# Designing an antibody against the hemocin immunity protein

A surface that mixes oily side chains with charged ones poses a chemical problem: a binder must cover the first without stranding the second away from water. The hemocin immunity protein of Aggregatibacter presents such a site across its helices and loops.

Target sequence: MNGVLGPHEGKELALMLNHKKNVALFNNDLGIPAEFFPYIEQGIFVVLEQANEIYVSTDDFALINFIVYRKGYEVQAEKLRHLLAEGATDFIPEIEREIGRILGYNEQDIEFYLVNLEQHLKRREEL

Starting antibody Fv: VH: EVQLVQSGAEVKKPGESLRISCKGSGYISYSGVIEWVRQMPGKGLEWMGDILLGKLRINYSPSFQGHVTISADKSISTAYLQWSSLKASDTAMYYCARLEFQGFQPHHYWGQGTLVTVSS VL: DIVMTQTPLSLPVTPGEPASISCKSSQSLLSDDGAIGTWTWYLQKPGQSPQLLIYWISNRASGVPDRFSGSGSGTDFTLKISRVEAEDVGVYYCQNEVKRTATFGQGTKLEIK

Backbone model:
Amino acid sequence: MNGVLGPHEGKELALMLNHKKNVALFNNDLGIPAEFFPYIEQGIFVVLEQANEIYVSTDDFALINFIVYRKGYEVQAEKLRHLLAEGATDFIPEIEREIGRILGYNEQDIEFYLVNLEQHLKRREEL
Amino acid sequence: EVQLVQSGAEVKKPGESLRISCKGSGYISYSGVIEWVRQMPGKGLEWMGDILLGKLRINYSPSFQGHVTISADKSISTAYLQWSSLKASDTAMYYCARLEFQGFQPHHYWGQGTLVTVSS
Amino acid sequence: DIVMTQTPLSLPVTPGEPASISCKSSQSLLSDDGAIGTWTWYLQKPGQSPQLLIYWISNRASGVPDRFSGSGSGTDFTLKISRVEAEDVGVYYCQNEVKRTATFGQGTKLEIK
């Protein structure tokens, strides 16, 4: 009935070490949590960068997503990279669902997120 | 490192116009909303309205509808709050806040505030 | 208009003791489709901008200690601090979003006694 919002927040490394999560998403704003770097240096986790062509031109840097994935999950990481680009400027529920699945969220939490996100988007008048 | 930077403090007289700004850096998202919140001296927070940056959609509090204008320039990630004719009762701290959904969780950031003083 | 009533308005607490803040709305805020994300709690520490504590009734924001919890249903929502620390001083606000508007409660000033 109800799910949980943000259930992986602050737990990404632990979930990946327990094999309950194989792909994590960070960006260059807050960066990859430092606790990941030993595993990245050892090649246990790999980083794939993704940048959307649509970003704020007034900044000195481009926003870059960091897809951190367990070695061997290159197909899932590459699919996430494409989905992030496709879903950057518009709400497309099917893209958000697939992103959630790749990131290891269960279906109840995915649907709970989408219902609340959709409500958040619908509350406003156009200019 | 995502920060909202608001324009500097303003000292104005009744009847003058004013536009203050709230600039975010970094990522633009279809879900990004900038909220405006008033805090009168010694008082609590009051929601004034918000704007969905991706589609430029606006809500106003009934208390502020017709008294302020919320707008944005999406190309520079900047939202604006403006008055055509200030009143002394507009003296307050004005905050902006950004709410967005990314990676299956909300992200919420506040600006540092803009103090507006309106005195005759 | 939705009226948000927050109690108490002033809350002196001895460090280490629990604290509880209630927020009530004049109307039920549950949606037909099961969405619950309308209740939010903020803390404004002295001299600072507000900061998010709890979103969508019971979800702690990133970096918020687990001594903070939110709960409630219908028109009644509660923020609890299981063990108050000196750093918890400030004004606590609930906020609710209904239809096309949002409303803050009046605020609860938490002070160390």
């Amino acid at each position: 009935m109800n799910g949980v919002l943000g259930p992986h927040e602050g737990k990404e490394l632990a979930l990946m070490l327990n094999h309950k999560k194989n792909v994590a998403l960070f960006n260059n704003d807050l960066g990859i949590p430092a606790e990941f770097f030993p595993y990245i240096e050892q090649g246990i986790f790999v980083v794939l960068e993704q940048a959307n062509e649509i970003y704020v031109s007034t900044d000195d840097f481009a926003l870059i997503n960091f897809i951190v994935y367990r070695k061997g999950y290159e197909v899932q990481a590459e699919k996430l990279r494409h989905l992030l680009a496709e879903g950057a400027t518009d709400f497309i529920p099917e893209i958000e669902r697939e992103i959630g699945r790749i990131l290891g969220y269960n279906e109840q939490d995915i649907e709970f997120y989408l219902v609340n996100l959709e409500q958040h988007l619908k509350r406003r008048e156009e200019l | 490192e995502v920060q909202l930077v608001q324009s500097g403090a303003e000292v104005k007289k009744p009847g003058e116009s004013l536009r203050i700004s709230c600039k975010g850096s970094g990522y633009i998202s279809y879900s990004g909303v900038i909220e405006w919140v008033r805090q009168m001296p010694g008082k609590g927070l009051e929601w004034m309205g918000d704007i969905l940056l991706g589609k430029l959609r606006i809500n106003y509090s009934p208390s502020f509808q017709g008294h302020v204008t919320i707008s944005a320039d999406k190309s520079i990630s900047t939202a604006y709050l403006q008055w055509s004719s200030l009143k002394a009762s507009d003296t307050a701290m004005y905050y902006c806040a950004r709410l967005e959904f990314q990676g299956f969780q909300p992200h919420h950031y506040w600006g540092q505030g803009t103090l507006v003083t309106v005195s005759s | 208009d939705i009226v948000m009533t927050q109690t108490p308005l002033s809350l002196p607490v001895t460090p280490g003791e629990p604290a509880s803040i209630s927020c009530k709305s004049s109307q039920s805020l549950l949606s037909d489709d099961g969405a619950i994300g309308t209740w939010t709690w903020y803390l404004q520490k002295p001299g600072q901008s507000p900061q998010l504590l709890i979103y969508w009734i019971s979800n702690r924001a990133s970096g918020v200690p687990d001594r903070f919890s939110g709960s409630g249903s219908g028109t009644d929502f509660t923020l609890k601090i299981s063990r108050v620390e000196a750093e918890d001083v400030g004004v606590y606000y609930c906020q609710n979003e209904v239809k096309r508007t949002a409303t803050f409660g009046q605020g609860t000033k938490l002070e160390i006694k």

All structures and binding effects here are computed, not observed. Numbering runs sequentially along each chain. Each variant is built on and compared with the baseline, the best design so far.

## Heavy Y30R/S31K/L56I

What happens when CDR-H1 gains two positive charges alongside a conservative CDR-H2 substitution?

Prediction: The variant ranks worse. Heavy Tyr30 lies against target Thr89, Asp90, Phe91, Leu117 and Leu121 and hydrogen-bonds to Glu96; arginine keeps only Thr89. Heavy Lys31 forms a salt bridge with Glu96 but gives up a backbone hydrogen bond to His120. Position 56 stays clear of the target. Lost packing may outweigh the new charge pair.

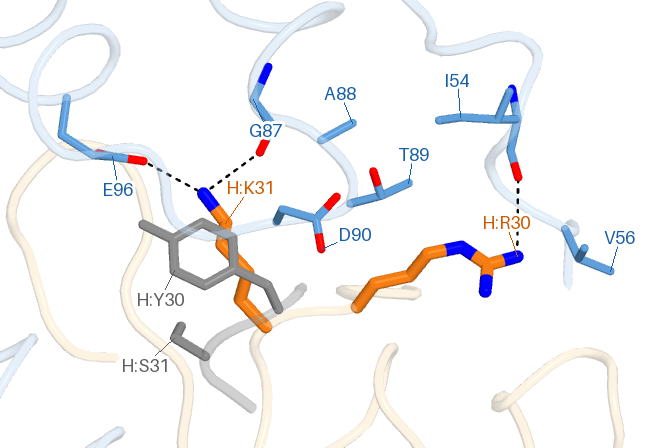
Heavy Y30R/S31K near target Thr89, Asp90 and Glu96, with old side chains gray, new ones orange and target residues blue. Each close-up shows one of several predicted models, with close polar atoms joined by dashes; only those that persist from model to model count as bonds in the text.

## Heavy Y30F/L99F, light R100N

How do two phenylalanines and a neutral CDR-L3 residue fare?

Prediction: The ranking is essentially unchanged. Heavy Phe30 keeps tyrosine's packing without the Glu96 bond, suggesting that the ring matters more than the hydroxyl. Heavy 99 still meets target His120, and light 100 remains peripheral.

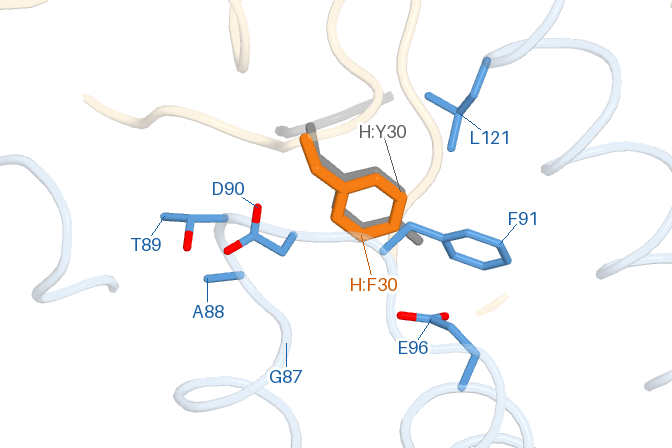
Heavy Y30F near target Thr89, Phe91 and Glu96.

## Heavy I58T/Q102Y, light A35Y

What follows from tyrosines in CDR-H3 and CDR-L1, plus threonine in CDR-H2?

Prediction: This variant ranks better and becomes the baseline. Where glutamine only grazes the target, heavy Tyr102 packs against Leu25 and Asn27 and hydrogen-bonds to Asn65 and the Phe26 backbone. Light Tyr35 trades target Asn116 for Val115, while heavy 58 makes no lasting contact. The substitutions share the credit.

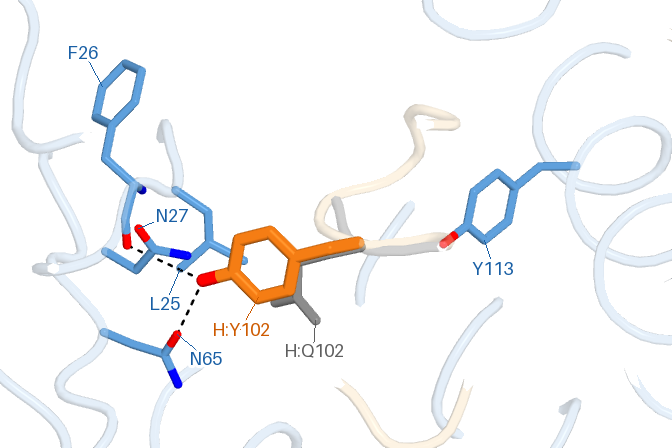
Heavy Q102Y near target Leu25, Phe26, Asn27 and Asn65.

## Heavy H107F, light V98Y

What do new aromatic rings in both third CDRs do?

Prediction: The pair is predicted to boost binding and is carried forward. Heavy Phe107 reaches target Leu30, a plausible hydrophobic match that histidine does not make. Light 98 only brushes Arg123 before and after. Neither substitution is tested alone.

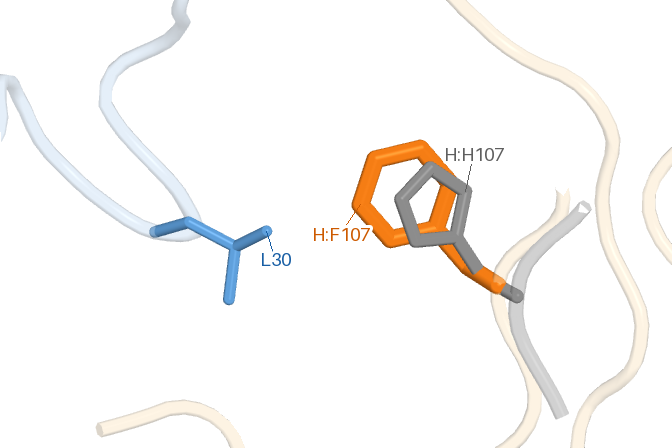
Heavy H107F beside target Leu30.

## Heavy Y30L

How does leucine compare with tyrosine in CDR-H1?

Prediction: Leucine is predicted to diminish binding. It retains target Thr89 and Asp90 but loses Phe91, Leu117, Leu121 and the Glu96 bond. Since phenylalanine preserves the packing, this patch seems to need a ring's reach, beyond simple hydrophobicity.

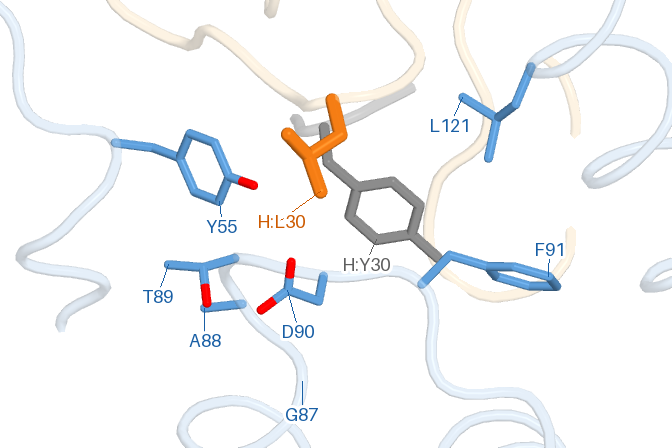
Heavy Y30L near target Thr89, Asp90, Phe91 and Leu121.

## Heavy G54V, light I36R

What is the effect of valine in CDR-H2 and arginine in CDR-L1?

Prediction: The variant ties with the baseline, which stays. Heavy Val54 adds contact with target Tyr55. Light 36 bonds to target Gln119 through its backbone, which either side chain allows.

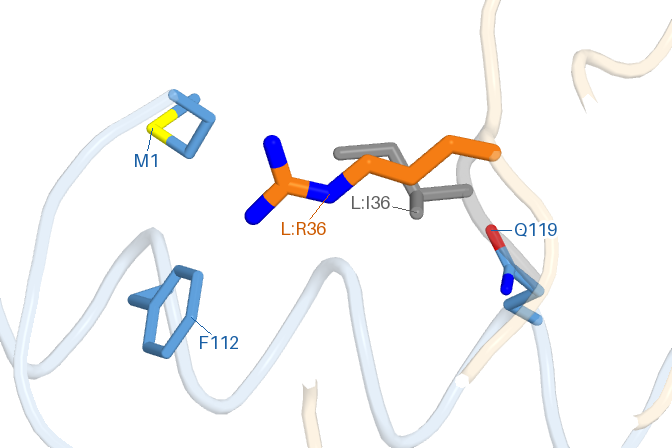
Light I36R near target Phe112 and Gln119.

## Heavy V33K/D50Y, light D33E

What happens when charges are added, removed and repositioned together?

Prediction: The variant ranks far worse, and the antibody docks differently. In the baseline, heavy Val33 rests against target His120 and Arg124, heavy Asp50 pairs with Arg124, and light Asp33 with Lys122. All these contacts vanish, and both heavy positions end up by target Ile64. Adding lysine and removing an acid probably suits this basic helix poorly, though no single cause is isolated.

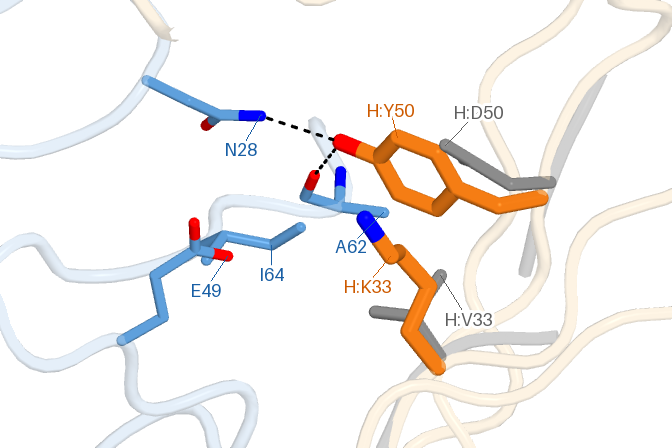
Heavy D50Y/V33K near target Asn28, Ala62 and Ile64, with the old binder overlaid on the new pose.

## Light Y35T

What does a smaller residue do at this CDR-L1 position?

Prediction: Little changes in rank, so tyrosine stays. Threonine gives up packing against target Val115 and Gln119, suggesting that those contacts contribute little.

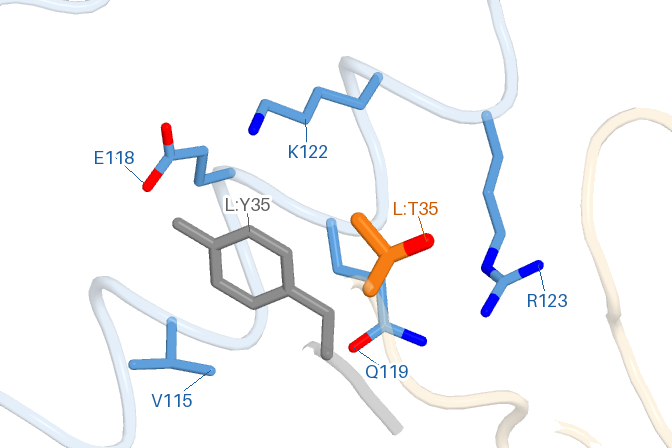
Light Y35T near target Val115, Gln119 and Lys122.

## Heavy Y27V

How does valine compare with this other CDR-H1 tyrosine?

Prediction: The two rank about equally, and the baseline stands. Both merely skim target Leu63, so there is probably little to lose.

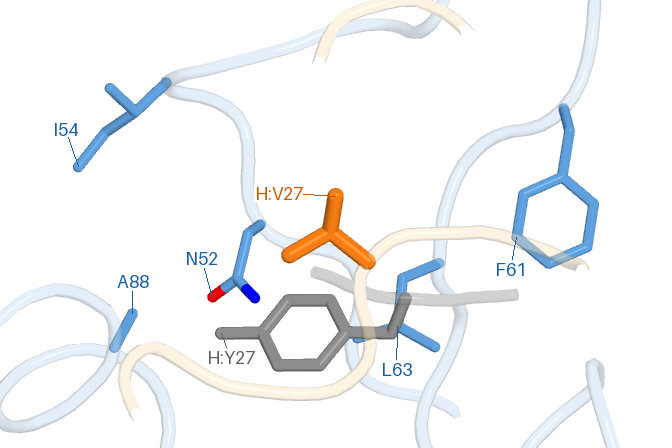
Heavy Y27V near target Phe61 and Leu63.

## Heavy F104I

What happens when a CDR-H3 ring becomes a branched aliphatic side chain?

Prediction: Isoleucine ranks better and joins the baseline. It keeps target Ile99, Gly100, Tyr105 and Tyr113 while releasing Glu96 and Ile110. Elsewhere, heavy Asp50 gains a salt bridge with Arg123, and heavy Leu52 meets Glu126. A smaller residue may seat the antibody more comfortably, although local contacts alone do not explain the gain.

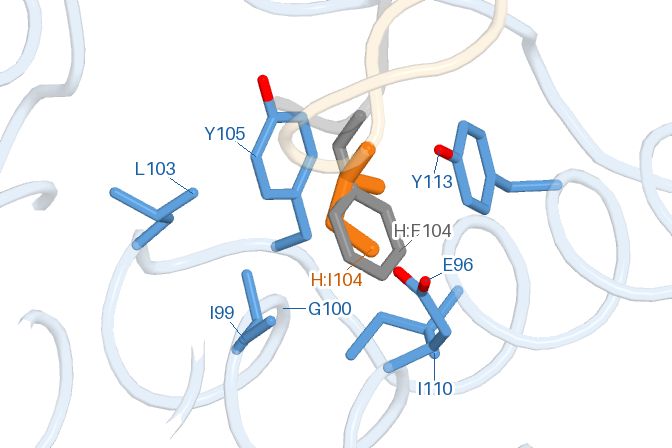
Heavy F104I among target Ile99, Gly100, Tyr105 and Tyr113.

## Light A102Y

What does tyrosine do in place of this CDR-L3 alanine?

Prediction: It ranks worse. Light Tyr102 packs against and hydrogen-bonds to target Arg123, which alanine scarcely reaches. However, heavy Asp50 loses its bridge to that arginine, and heavy Leu52 and Lys55 lose Glu126. The new contact may displace more useful ones.

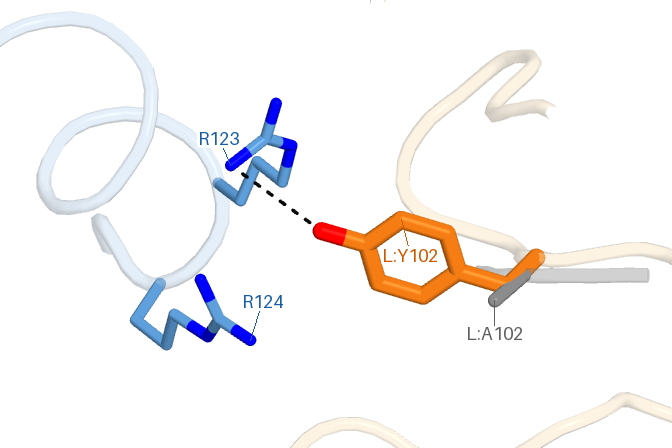
Light A102Y beside target Arg123 and Arg124.

## Heavy G54Y, light R100T/A102Y

How does the same tyrosine fare with two further substitutions?

Prediction: The combination is predicted to diminish binding. Heavy Tyr54 reaches target Thr89, and light Tyr102 again engages Arg123. Light Thr100 touches Arg123 and Leu127 but forfeits arginine's salt bridge with Glu125. The Glu126 contacts disappear again, perhaps a recurring cost of light Tyr102.

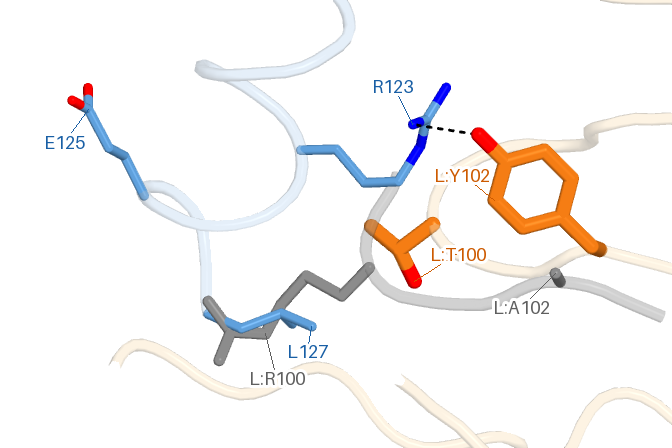
Light R100T/A102Y near target Arg123, Glu125 and Leu127.

## Heavy G54Y/Y102I

What if CDR-H2 gains a tyrosine while CDR-H3 loses one?

Prediction: This variant ranks far worse. Heavy Tyr54 contacts target Ile54 and Thr89. Heavy Ile102 keeps a backbone bond to Tyr113 but loses the packing on Leu25 and Leu84 and the hydrogen bond to Asn65. Isoleucine has neither tyrosine's length nor its hydroxyl, a likely explanation.

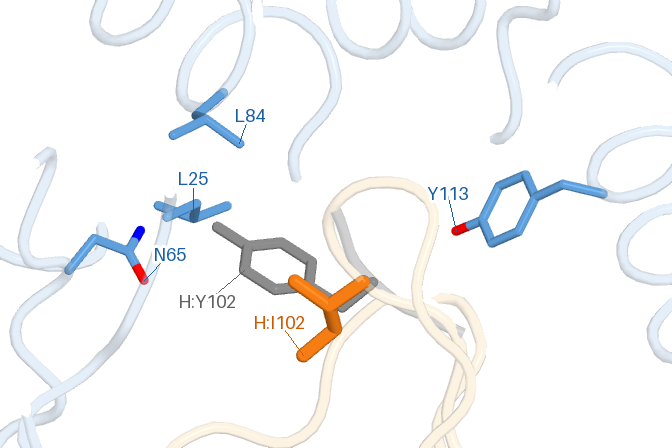
Heavy Y102I near target Leu25, Asn65, Leu84 and Tyr113.

## Heavy F101Y/I104F, light R100T

What comes of two larger CDR-H3 residues and a shorter one in CDR-L3?

Prediction: The variant ranks worse. Heavy Tyr101 keeps phenylalanine's contacts with target Tyr113, Asn116, Leu117 and His120. Heavy Phe104 regains Glu96 and Ile110, while light Thr100 drops the Glu125 bridge. The result fits the earlier preference for isoleucine, but any of the three could contribute.

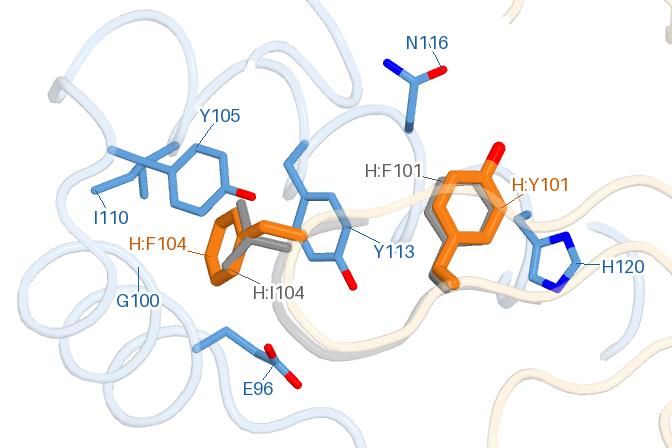
Heavy I104F/F101Y near target Glu96, Ile110, Tyr113 and His120.

## Heavy G54Y

What does this CDR-H2 tyrosine do alone?

Prediction: It ranks level with the baseline and is not kept, despite reaching target Ile54 and Thr89, where glycine has no stable contact. This points to heavy Y102I as the main cause of the large drop when the two are combined.

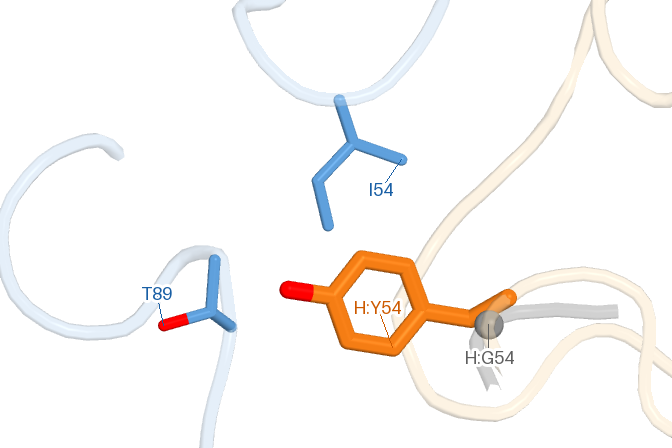
Heavy G54Y beside target Ile54 and Thr89.

## The resulting design

The best design carries heavy I58T/Q102Y/F104I/H107F and light A35Y/V98Y. It ranks far better than the start, with a confidently modelled interface.

Final sequence: VH: EVQLVQSGAEVKKPGESLRISCKGSGYISYSGVIEWVRQMPGKGLEWMGDILLGKLRTNYSPSFQGHVTISADKSISTAYLQWSSLKASDTAMYYCARLEFYGIQPFHYWGQGTLVTVSS VL: DIVMTQTPLSLPVTPGEPASISCKSSQSLLSDDGYIGTWTWYLQKPGQSPQLLIYWISNRASGVPDRFSGSGSGTDFTLKISRVEAEDVGVYYCQNEYKRTATFGQGTKLEIK

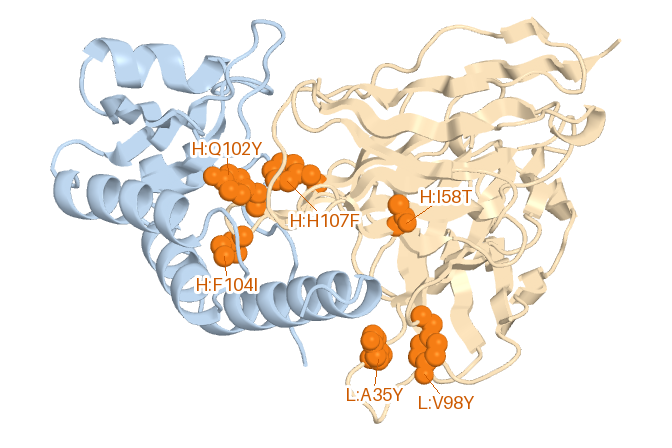
The final complex, with the target pale blue, the binder pale orange and side chains that differ from the start as orange spheres.

## What this target wants

The predictions favor an aromatic ring at heavy 30, against target Phe91, Leu117 and Leu121, and tyrosine at heavy 102, spanning Leu25, Leu84 and Asn65. At heavy 104 they prefer compact isoleucine to phenylalanine. Heavy Phe101 lies along the His120 helix, though its contribution is not isolated.

Near the target's C-terminus, they favor complementary charges: heavy Asp50 facing Arg123 and Arg124, with small, neutral Val33 nearby, and probably light Arg100 facing Glu125. Heavy 27 and 54 and light 35 and 36 tolerate the substitutions tried.

The predictions argue against removing the ring at heavy 30 or 102, placing tyrosine at light 102, or bringing positive charge to the basic helix. Added contacts appear to help only when the rest of the interface stays well seated.